The target is a bacterial acyl-CoA thioesterase: METPQTVVSLEELVLPALANHHGTLFAGQGLQLMAKAAYLAARAHARRDIVMAGVKSVDFLRPVPVGHTLTLRAQVVRSGRASMTVRVLGSSAAVAQPAQEVLQGEFELVAIDADGRPATIQRDQQDKENTHEQSH

The starting design is a minibinder of 77 residues: SSDLSQEDFELLRKAMREYGSDDVDEVMEKFPEVKRRLDKLIKSWKEWGWISSEEDRKKELEVLGGLAKQADDPLNN

Structure prediction before any mutation:
């Protein structure tokens, strides 16, 4: 499927506060970061408030050591009227080392209105004013 | 082949809602299928080095429960 335009990337330095006493990131912290990235990608895509409706899948591929940079790349891969599936890929790297895939997941998110009801995704009309500007 | 599948997440979310508790350990105690699925996840976490102690396990389940509580599918009743 062709990629929608929306991709969000987050970077997190893994500090000891996020890690167990064996020096690796808690899985739950990784999951929270993935959910945050998914939320941000969905919000950018829908231009509405977002709620997470659920998890489609999460894989914890490799532990992430303290001192690594964790990079989360979130991309909307399916978009319906109010719902979205966001794929998140996590990679980590030590200084001057190639990144390795450490996390992946897919999340279900829903655009909502002020009352918390599902709301039609507002595609950026690219400043509707601009689309009605004179040609030329 | 997911460590945490959609079915796993949905079973947890439904059980938390039915029981009325945010405490995943309590939910697992009351709902054998939820326990069976989360025990598999916990085992995978231990195998791959994500957790190594009971304190780690408790913190991990607390985060997972928080996500399940926050999940609200406005398309479901």
């Amino acid at each position: 499927m062709e990629t929608p335009q929306t991709v969000v990337s987050l970077e997190e330095l893994v500090l000891p506060a996020l890690a167990n006493h064996h020096g690796t990131l808690f899985a739950g912290q990784g999951l929270q970061l993935m959910a945050k990235a998914a939320y941000l990608a969905a919000r950018a895509h829908a231009r509405r408030d977002i709620v997470m409706a659920g998890v489609k899948s999460v894989d914890f591929l490799r532990p992430v050591p303290v001192g690594h940079t964790l990079t989360l790349r979130a991309q909307v891969v399916r978009s319906g009227r109010a719902s979205m599936t966001v794929r998140v890929l996590g990679s980590s790297a030590a200084v001057a080392q190639p990144a390795q895939e450490v996390l992946q997941g897919e999340f279900e998110l829903v655009a909502i209105d002020a009352d918390g009801r599902p709301a039609t995704i507002q595609r950026d009309q690219q400043d509707k004013e601009n689309t009605h500007e004179q040609s030329h | 082949s997911s460590d945490l599948s959609q079915e796993d997440f949905e079973l947890l979310r439904k059980a938390m809602r039915e029981y009325g508790s945010d405490d995943v350990d309590e939910v697992m105690e009351k709902f054998p299928e939820v326990k069976r699925r989360l025990d598999k996840l916990i085992k995978s976490w231990k195998e791959w080095g994500w957790i190594s102690s009971e304190e780690d396990r408790k913190k991990e389940l607390e985060v997972l429960g928080g996500l399940a509580k926050q999940a609200d599918d406005p398309l479901n009743n």

The site spans a target strand running from Val51 to Phe60, loops bearing Phe26 and Pro63, and a helix bearing Ala27, Gly28 and Leu31. Binder residues Asp3, Leu4 and Gln6 pair with the strand through backbone hydrogen bonds, Trp50 lodges between the loops, and the binder's fourth helix lies against the target helix. All structures and binding outcomes here are computed rather than measured.

The first step combines Phe9Met and Glu60Leu and is predicted to impair binding. In the binder's first helix, Met9 keeps target Val55 but loses Gly54. In the fourth, Leu60 still touches target Phe26 but cannot make the glutamate's hydrogen bonds to the backbone of Ala27 and Gly28. Either loss could matter, and the start remains the running best.

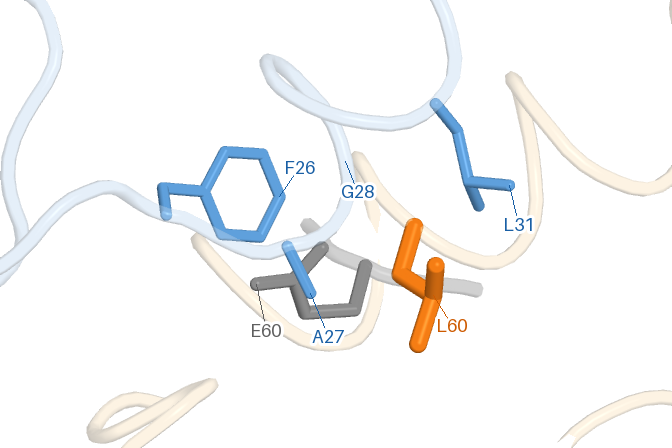
Glu60Leu, with the old side chain gray, the new one orange, and target Phe26, Ala27, Gly28 and Leu31 blue. In every panel, a dashed line is a polar contact in that particular model; the discussion ignores those that don't recur across predictions.

Trp50Phe with Leu67Ile gives a poorer predicted binder. The original tryptophan contacts target Phe26, Phe60, Pro63 and their neighbours, while binder Leu67, in the fourth helix, meets target Leu31 and Met52. The variant cannot be placed reliably, so its contacts are unknown.

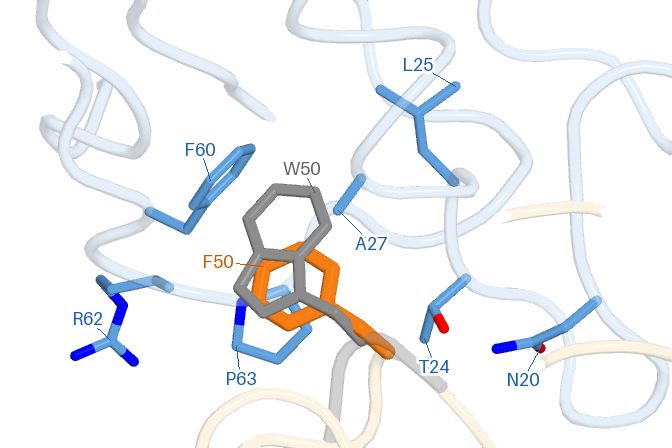
Trp50Phe among target residues including Asn20, Ala27, Phe60 and Pro63.

Leu41Ala and Ser53Lys together are predicted to destabilize the complex severely. Binder Leu41, in the third helix, rests on target Phe60, whereas the binder's loop residue Ser53 only grazes target His21. Lost hydrophobic packing is a plausible cause, but there is no dependable model of the variant to confirm it.

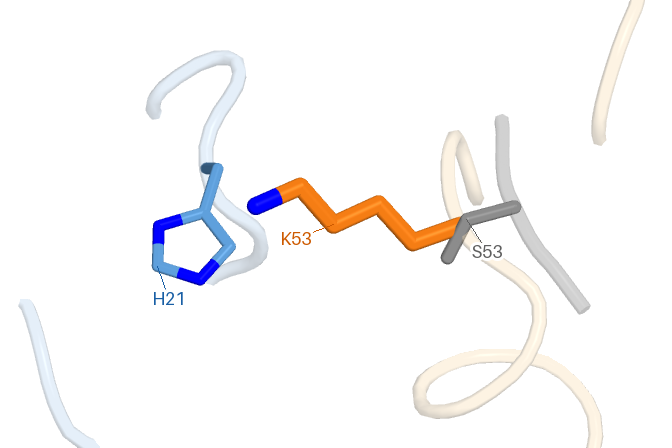
Ser53Lys beside target His21.

Trp45Tyr alone is predicted to be damaging. This third-helix tryptophan lies against target Ala27 and Phe60. A hydroxyl may suit that nonpolar patch poorly, although the variant's binding geometry is uncertain.

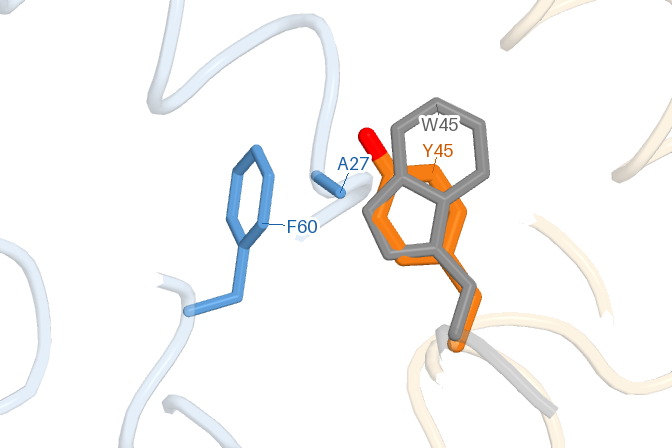
Trp45Tyr with target Ala27 and Phe60.

Trp45Leu with Trp48Lys is predicted to improve binding greatly, and this design becomes the running best. Leucine retains the contacts with target Ala27 and Phe60 using less bulk. A turn further along, binder Trp48 only brushes target Leu61 and Pro63, but its lysine replacement donates a hydrogen bond to the backbone of target Phe60. The benefit could come from the smaller hydrophobe, the new bond or both.

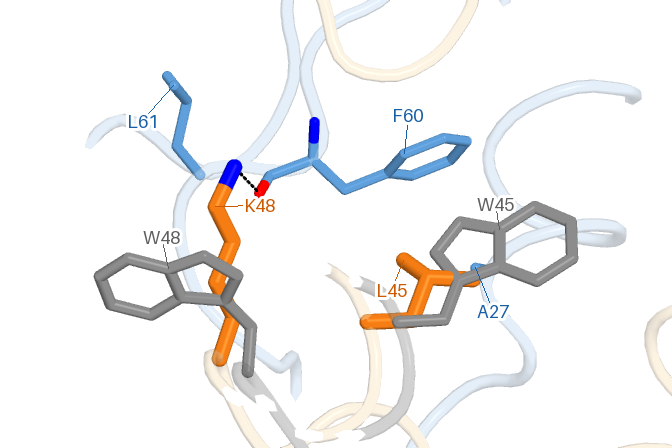
Trp45Leu and Trp48Lys with target Ala27, Phe60 and Leu61.

The combination of Leu4Tyr, Gln6Glu, Trp50Val and Leu67His is a much poorer predicted binder. It alters two strand-pairing residues, shrinks the large ring between the target loops, and puts a polar group where leucine meets target Leu31 and Gln32. No trustworthy arrangement emerges, and the effects cannot be separated.

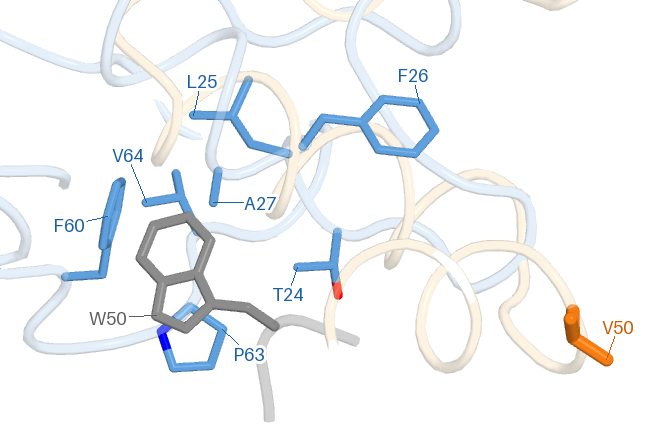
Trp50Val, laid onto the earlier design's pose, with target residues including Phe26, Phe60 and Pro63.

Phe9Tyr is predicted to stabilize the complex and is carried forward. Both rings lean on target Val55, and the hydroxyl has no evident partner, so the local contacts do not explain the gain. Small adjustments elsewhere may contribute, such as binder Gln6 reaching target Val55 and binder Val63 reaching target Phe26.

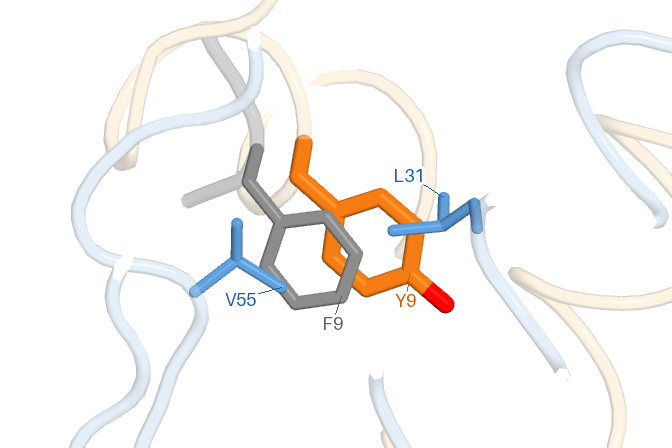
Phe9Tyr with target Leu31 and Val55.

Leu4Pro is predicted to be highly damaging. Leu4 shares a backbone hydrogen bond with target Val58, whereas proline, which has no amide hydrogen, loses that bond and touches target Phe60. Backbone bonds from binder Asp3 to target Asp59 and from binder Gln6 to target Lys56 also disappear, suggesting that the strand pairing frays on both sides.

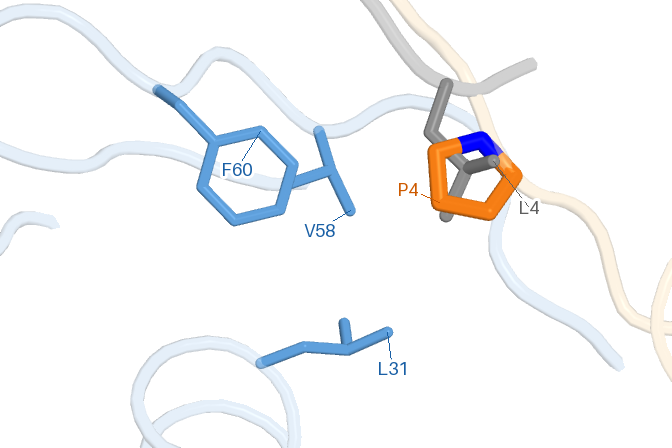
Leu4Pro with target Leu31, Val58 and Phe60.

Together, Glu10Gln, Leu41Val, Leu64Ile and Leu75Met are predicted to impair binding sharply. Binder Gln10 gains a hydrogen bond to the backbone of target Ala53, but Val41 loses target Phe60 and Ile64 draws back from target Gly28. At the end of the fourth helix, residue 75 moves from target Ala35 to Lys36 and Tyr39. The two beta-branched replacements may also sit poorly in their helices, though neither is tested alone.

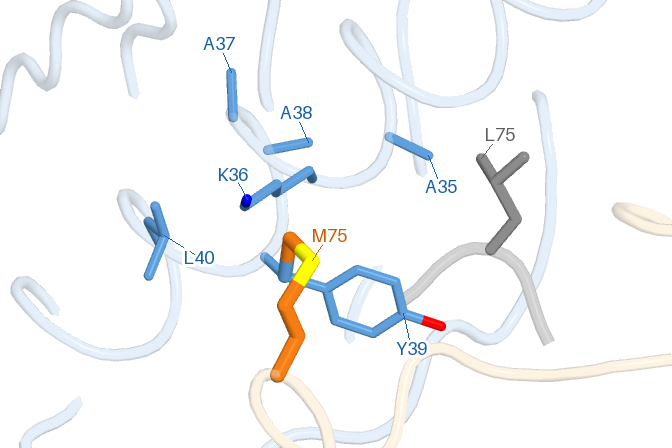
Leu75Met, with the old binder laid onto the new pose, near target Ala35, Lys36 and Tyr39.

Gln70Glu is predicted to be tolerated, without enough benefit to be kept. Neither side chain at this fourth-helix position makes lasting contact with the target.

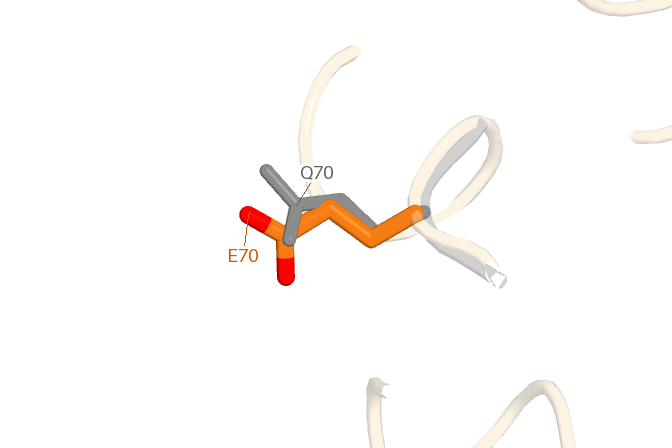
Gln70Glu, with no target residue close enough to be drawn.

Lys48Arg, Trp50Tyr, Glu55His and Leu67Lys yield a far poorer predicted binder. Arg48 preserves the bond to the backbone of target Phe60, but Tyr50 gives up target Leu25, Phe26, Val64 and Leu103, and His55 loses a hydrogen bond to target His21. Charged Lys67 abandons the leucine's contacts with target Gly28, Leu31 and Gln32. Reduced nonpolar burial probably accounts for part of the decline.

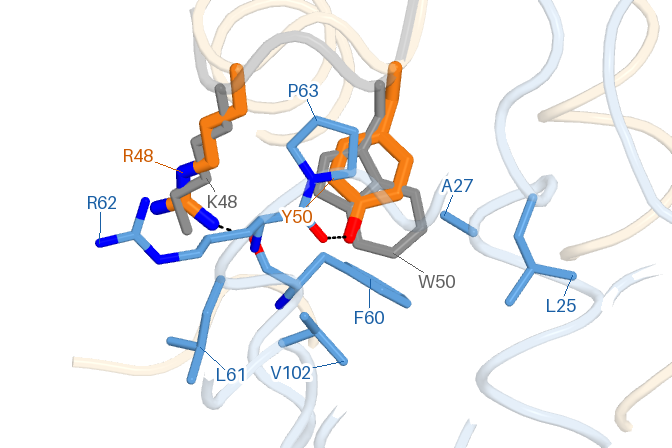
Trp50Tyr and Lys48Arg with target residues including Leu25, Phe60, Arg62 and Pro63.

Glu60Phe with Gln70Glu leaves predicted binding about the same, and the running best stands. The binder shifts, and its residue 60 exchanges hydrogen bonds to the target backbone for packing against target Ala27, Gly28, Leu31 and Phe60. Binder Glu70 now hydrogen-bonds to target Tyr39 and the backbone of Met52. Contacts lost by binder Leu41 and Leu45 may offset these gains.

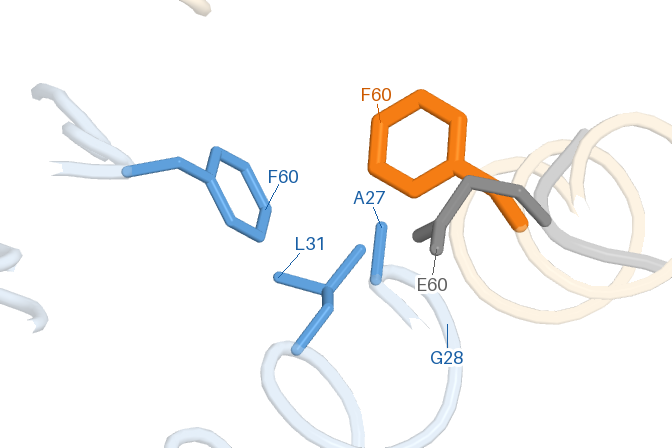
Glu60Phe, with the old binder laid onto the new pose, beside target Ala27, Gly28, Leu31 and Phe60.

A step joining Lys59Gly, Glu60Phe, Gln70Glu and Pro74Phe is predicted to be advantageous, and all four enter the running best. The binder again shifts, with its Phe60 in the same patch and its Glu70 against target Met52, while Gly59 surrenders the lysine's contact with target Phe26. Where Pro74 has no consistent partner, Phe74 spreads over target Val51, Ala53, Val110, Ile112 and Pro118. Since Glu60Phe and Gln70Glu are neutral as a pair, covering this hydrophobic surface is an attractive explanation, but a role for the glycine or for cooperation among the four cannot be excluded.

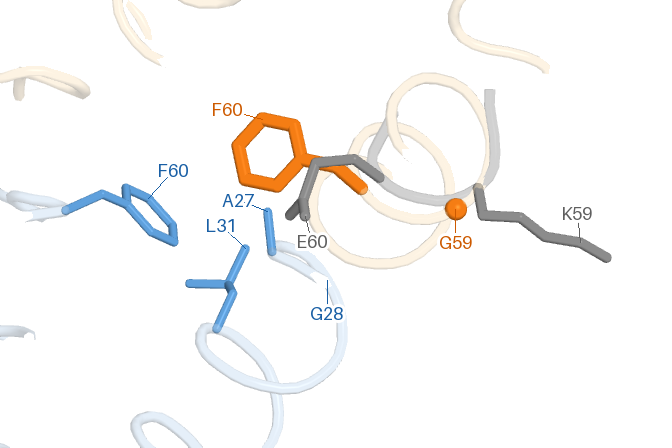
Glu60Phe and Lys59Gly, with the old binder laid onto the new pose, beside target Ala27, Gly28, Leu31 and Phe60.

Asp3Glu, Tyr9Phe, Trp50Phe and Leu67Ile are predicted to be tolerated as a group and are not retained. Glu3 loses the backbone pairing with target Val58 and remains near the like charge of Asp59. Phe9 keeps target Gly54 and Val55, Ile67 keeps target Leu31, and Phe50 holds most of the tryptophan's partners. Trp50Phe and Leu67Ile are unfavorable as a pair in the starting design, so their cost appears to depend on the surrounding sequence.

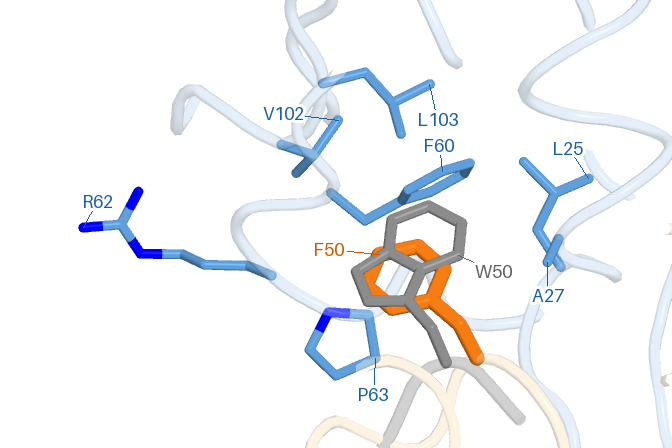
Trp50Phe with target residues including Leu25, Ala27, Phe60 and Leu103.

Predicted binding is similarly unchanged by Tyr9Phe, Asp39Thr, Trp50Phe and Leu75Lys. Binder Phe9 retains the tyrosine's contacts, and Phe50 covers a smaller area than tryptophan, from target Phe60 to Pro63. Binder positions 39 and 75 have little or no contact before or after.

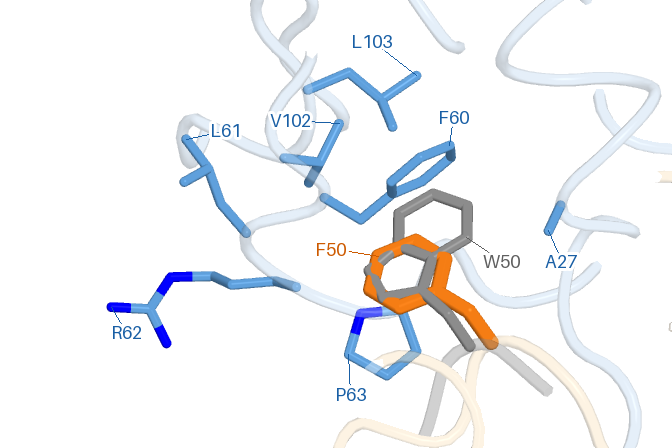
Trp50Phe with target residues including Phe60, Leu61, Arg62 and Pro63.

Ser1Leu is predicted to be neutral. At the binder's amino terminus, either residue merely skims target Asp59, presumably leaving leucine little surface to bury.

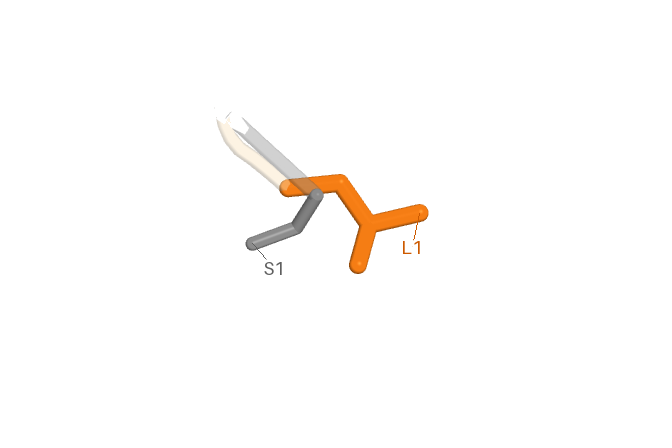
Ser1Leu, with no target residue near enough to be shown.

Asp3Val, Tyr9Phe, Trp50Phe and Leu67Ile give a comparable predicted binder. Valine removes the negative charge beside target Asp59 but also loses the hydrogen bonds of position 3, for which a new backbone bond between binder Ser2 and target Phe60 may compensate. Binder Phe9 keeps its partners, while Phe50 and Ile67 stay in place with fewer contacts.

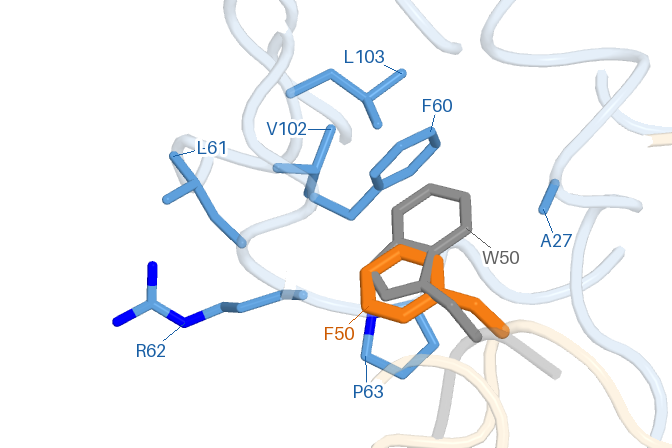
Trp50Phe near target residues including Ala27, Phe60, Pro63 and Val102.

Lys48Gly is predicted to be tolerated and leaves the running best unchanged. The hydrogen bond to the backbone of target Phe60 vanishes, and glycine scarcely reaches target Pro63. The lysine's bond therefore seems dispensable in this background.

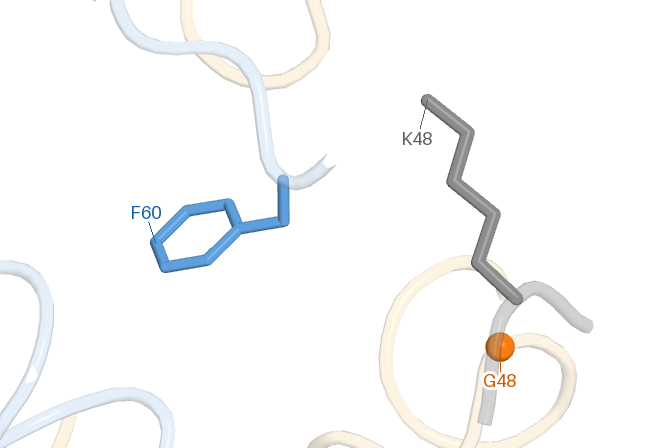
Lys48Gly beside target Phe60.

The best design overall carries Phe9Tyr, Trp45Leu, Trp48Lys, Lys59Gly, Glu60Phe, Gln70Glu and Pro74Phe. It is a far better predicted binder than the start, with a confidently modelled interface. Its sequence is: SSDLSQEDYELLRKAMREYGSDDVDEVMEKFPEVKRRLDKLIKSLKEKGWISSEEDRKGFLEVLGGLAKEADDFLNN

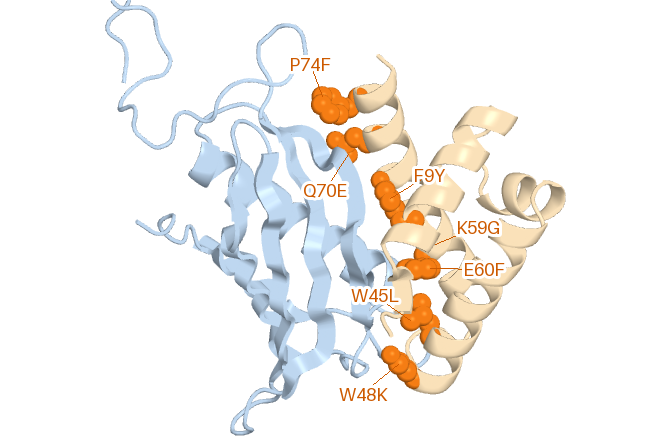
The final complex, with the target pale blue, the binder pale orange, and side chains that differ from the start as orange spheres.

For this target, the predictions favor a binder whose residues 3, 4 and 6 pair with the target backbone from Lys56 to Phe60, with an aromatic ring at 9, preferably tyrosine, on target Val55. Around target Phe60 they favor leucine at binder position 45 and a large aromatic at 50, where tryptophan reaches furthest and phenylalanine suffices only in some backgrounds. Along the fourth helix, the preferred combination is mostly hydrophobic: binder Phe60, Val63 and Leu67 around target Leu31, and binder Phe74 on the patch around target Val110. Binder positions 1 and 70 accept the single replacements tried, and position 48 need not remain lysine.

The predictions argue most directly against proline at 4 and tyrosine at 45. On the weaker evidence of combined replacements, they also discourage shrinking Leu41, placing valine or tyrosine at 50, and introducing a polar or charged side chain at 67.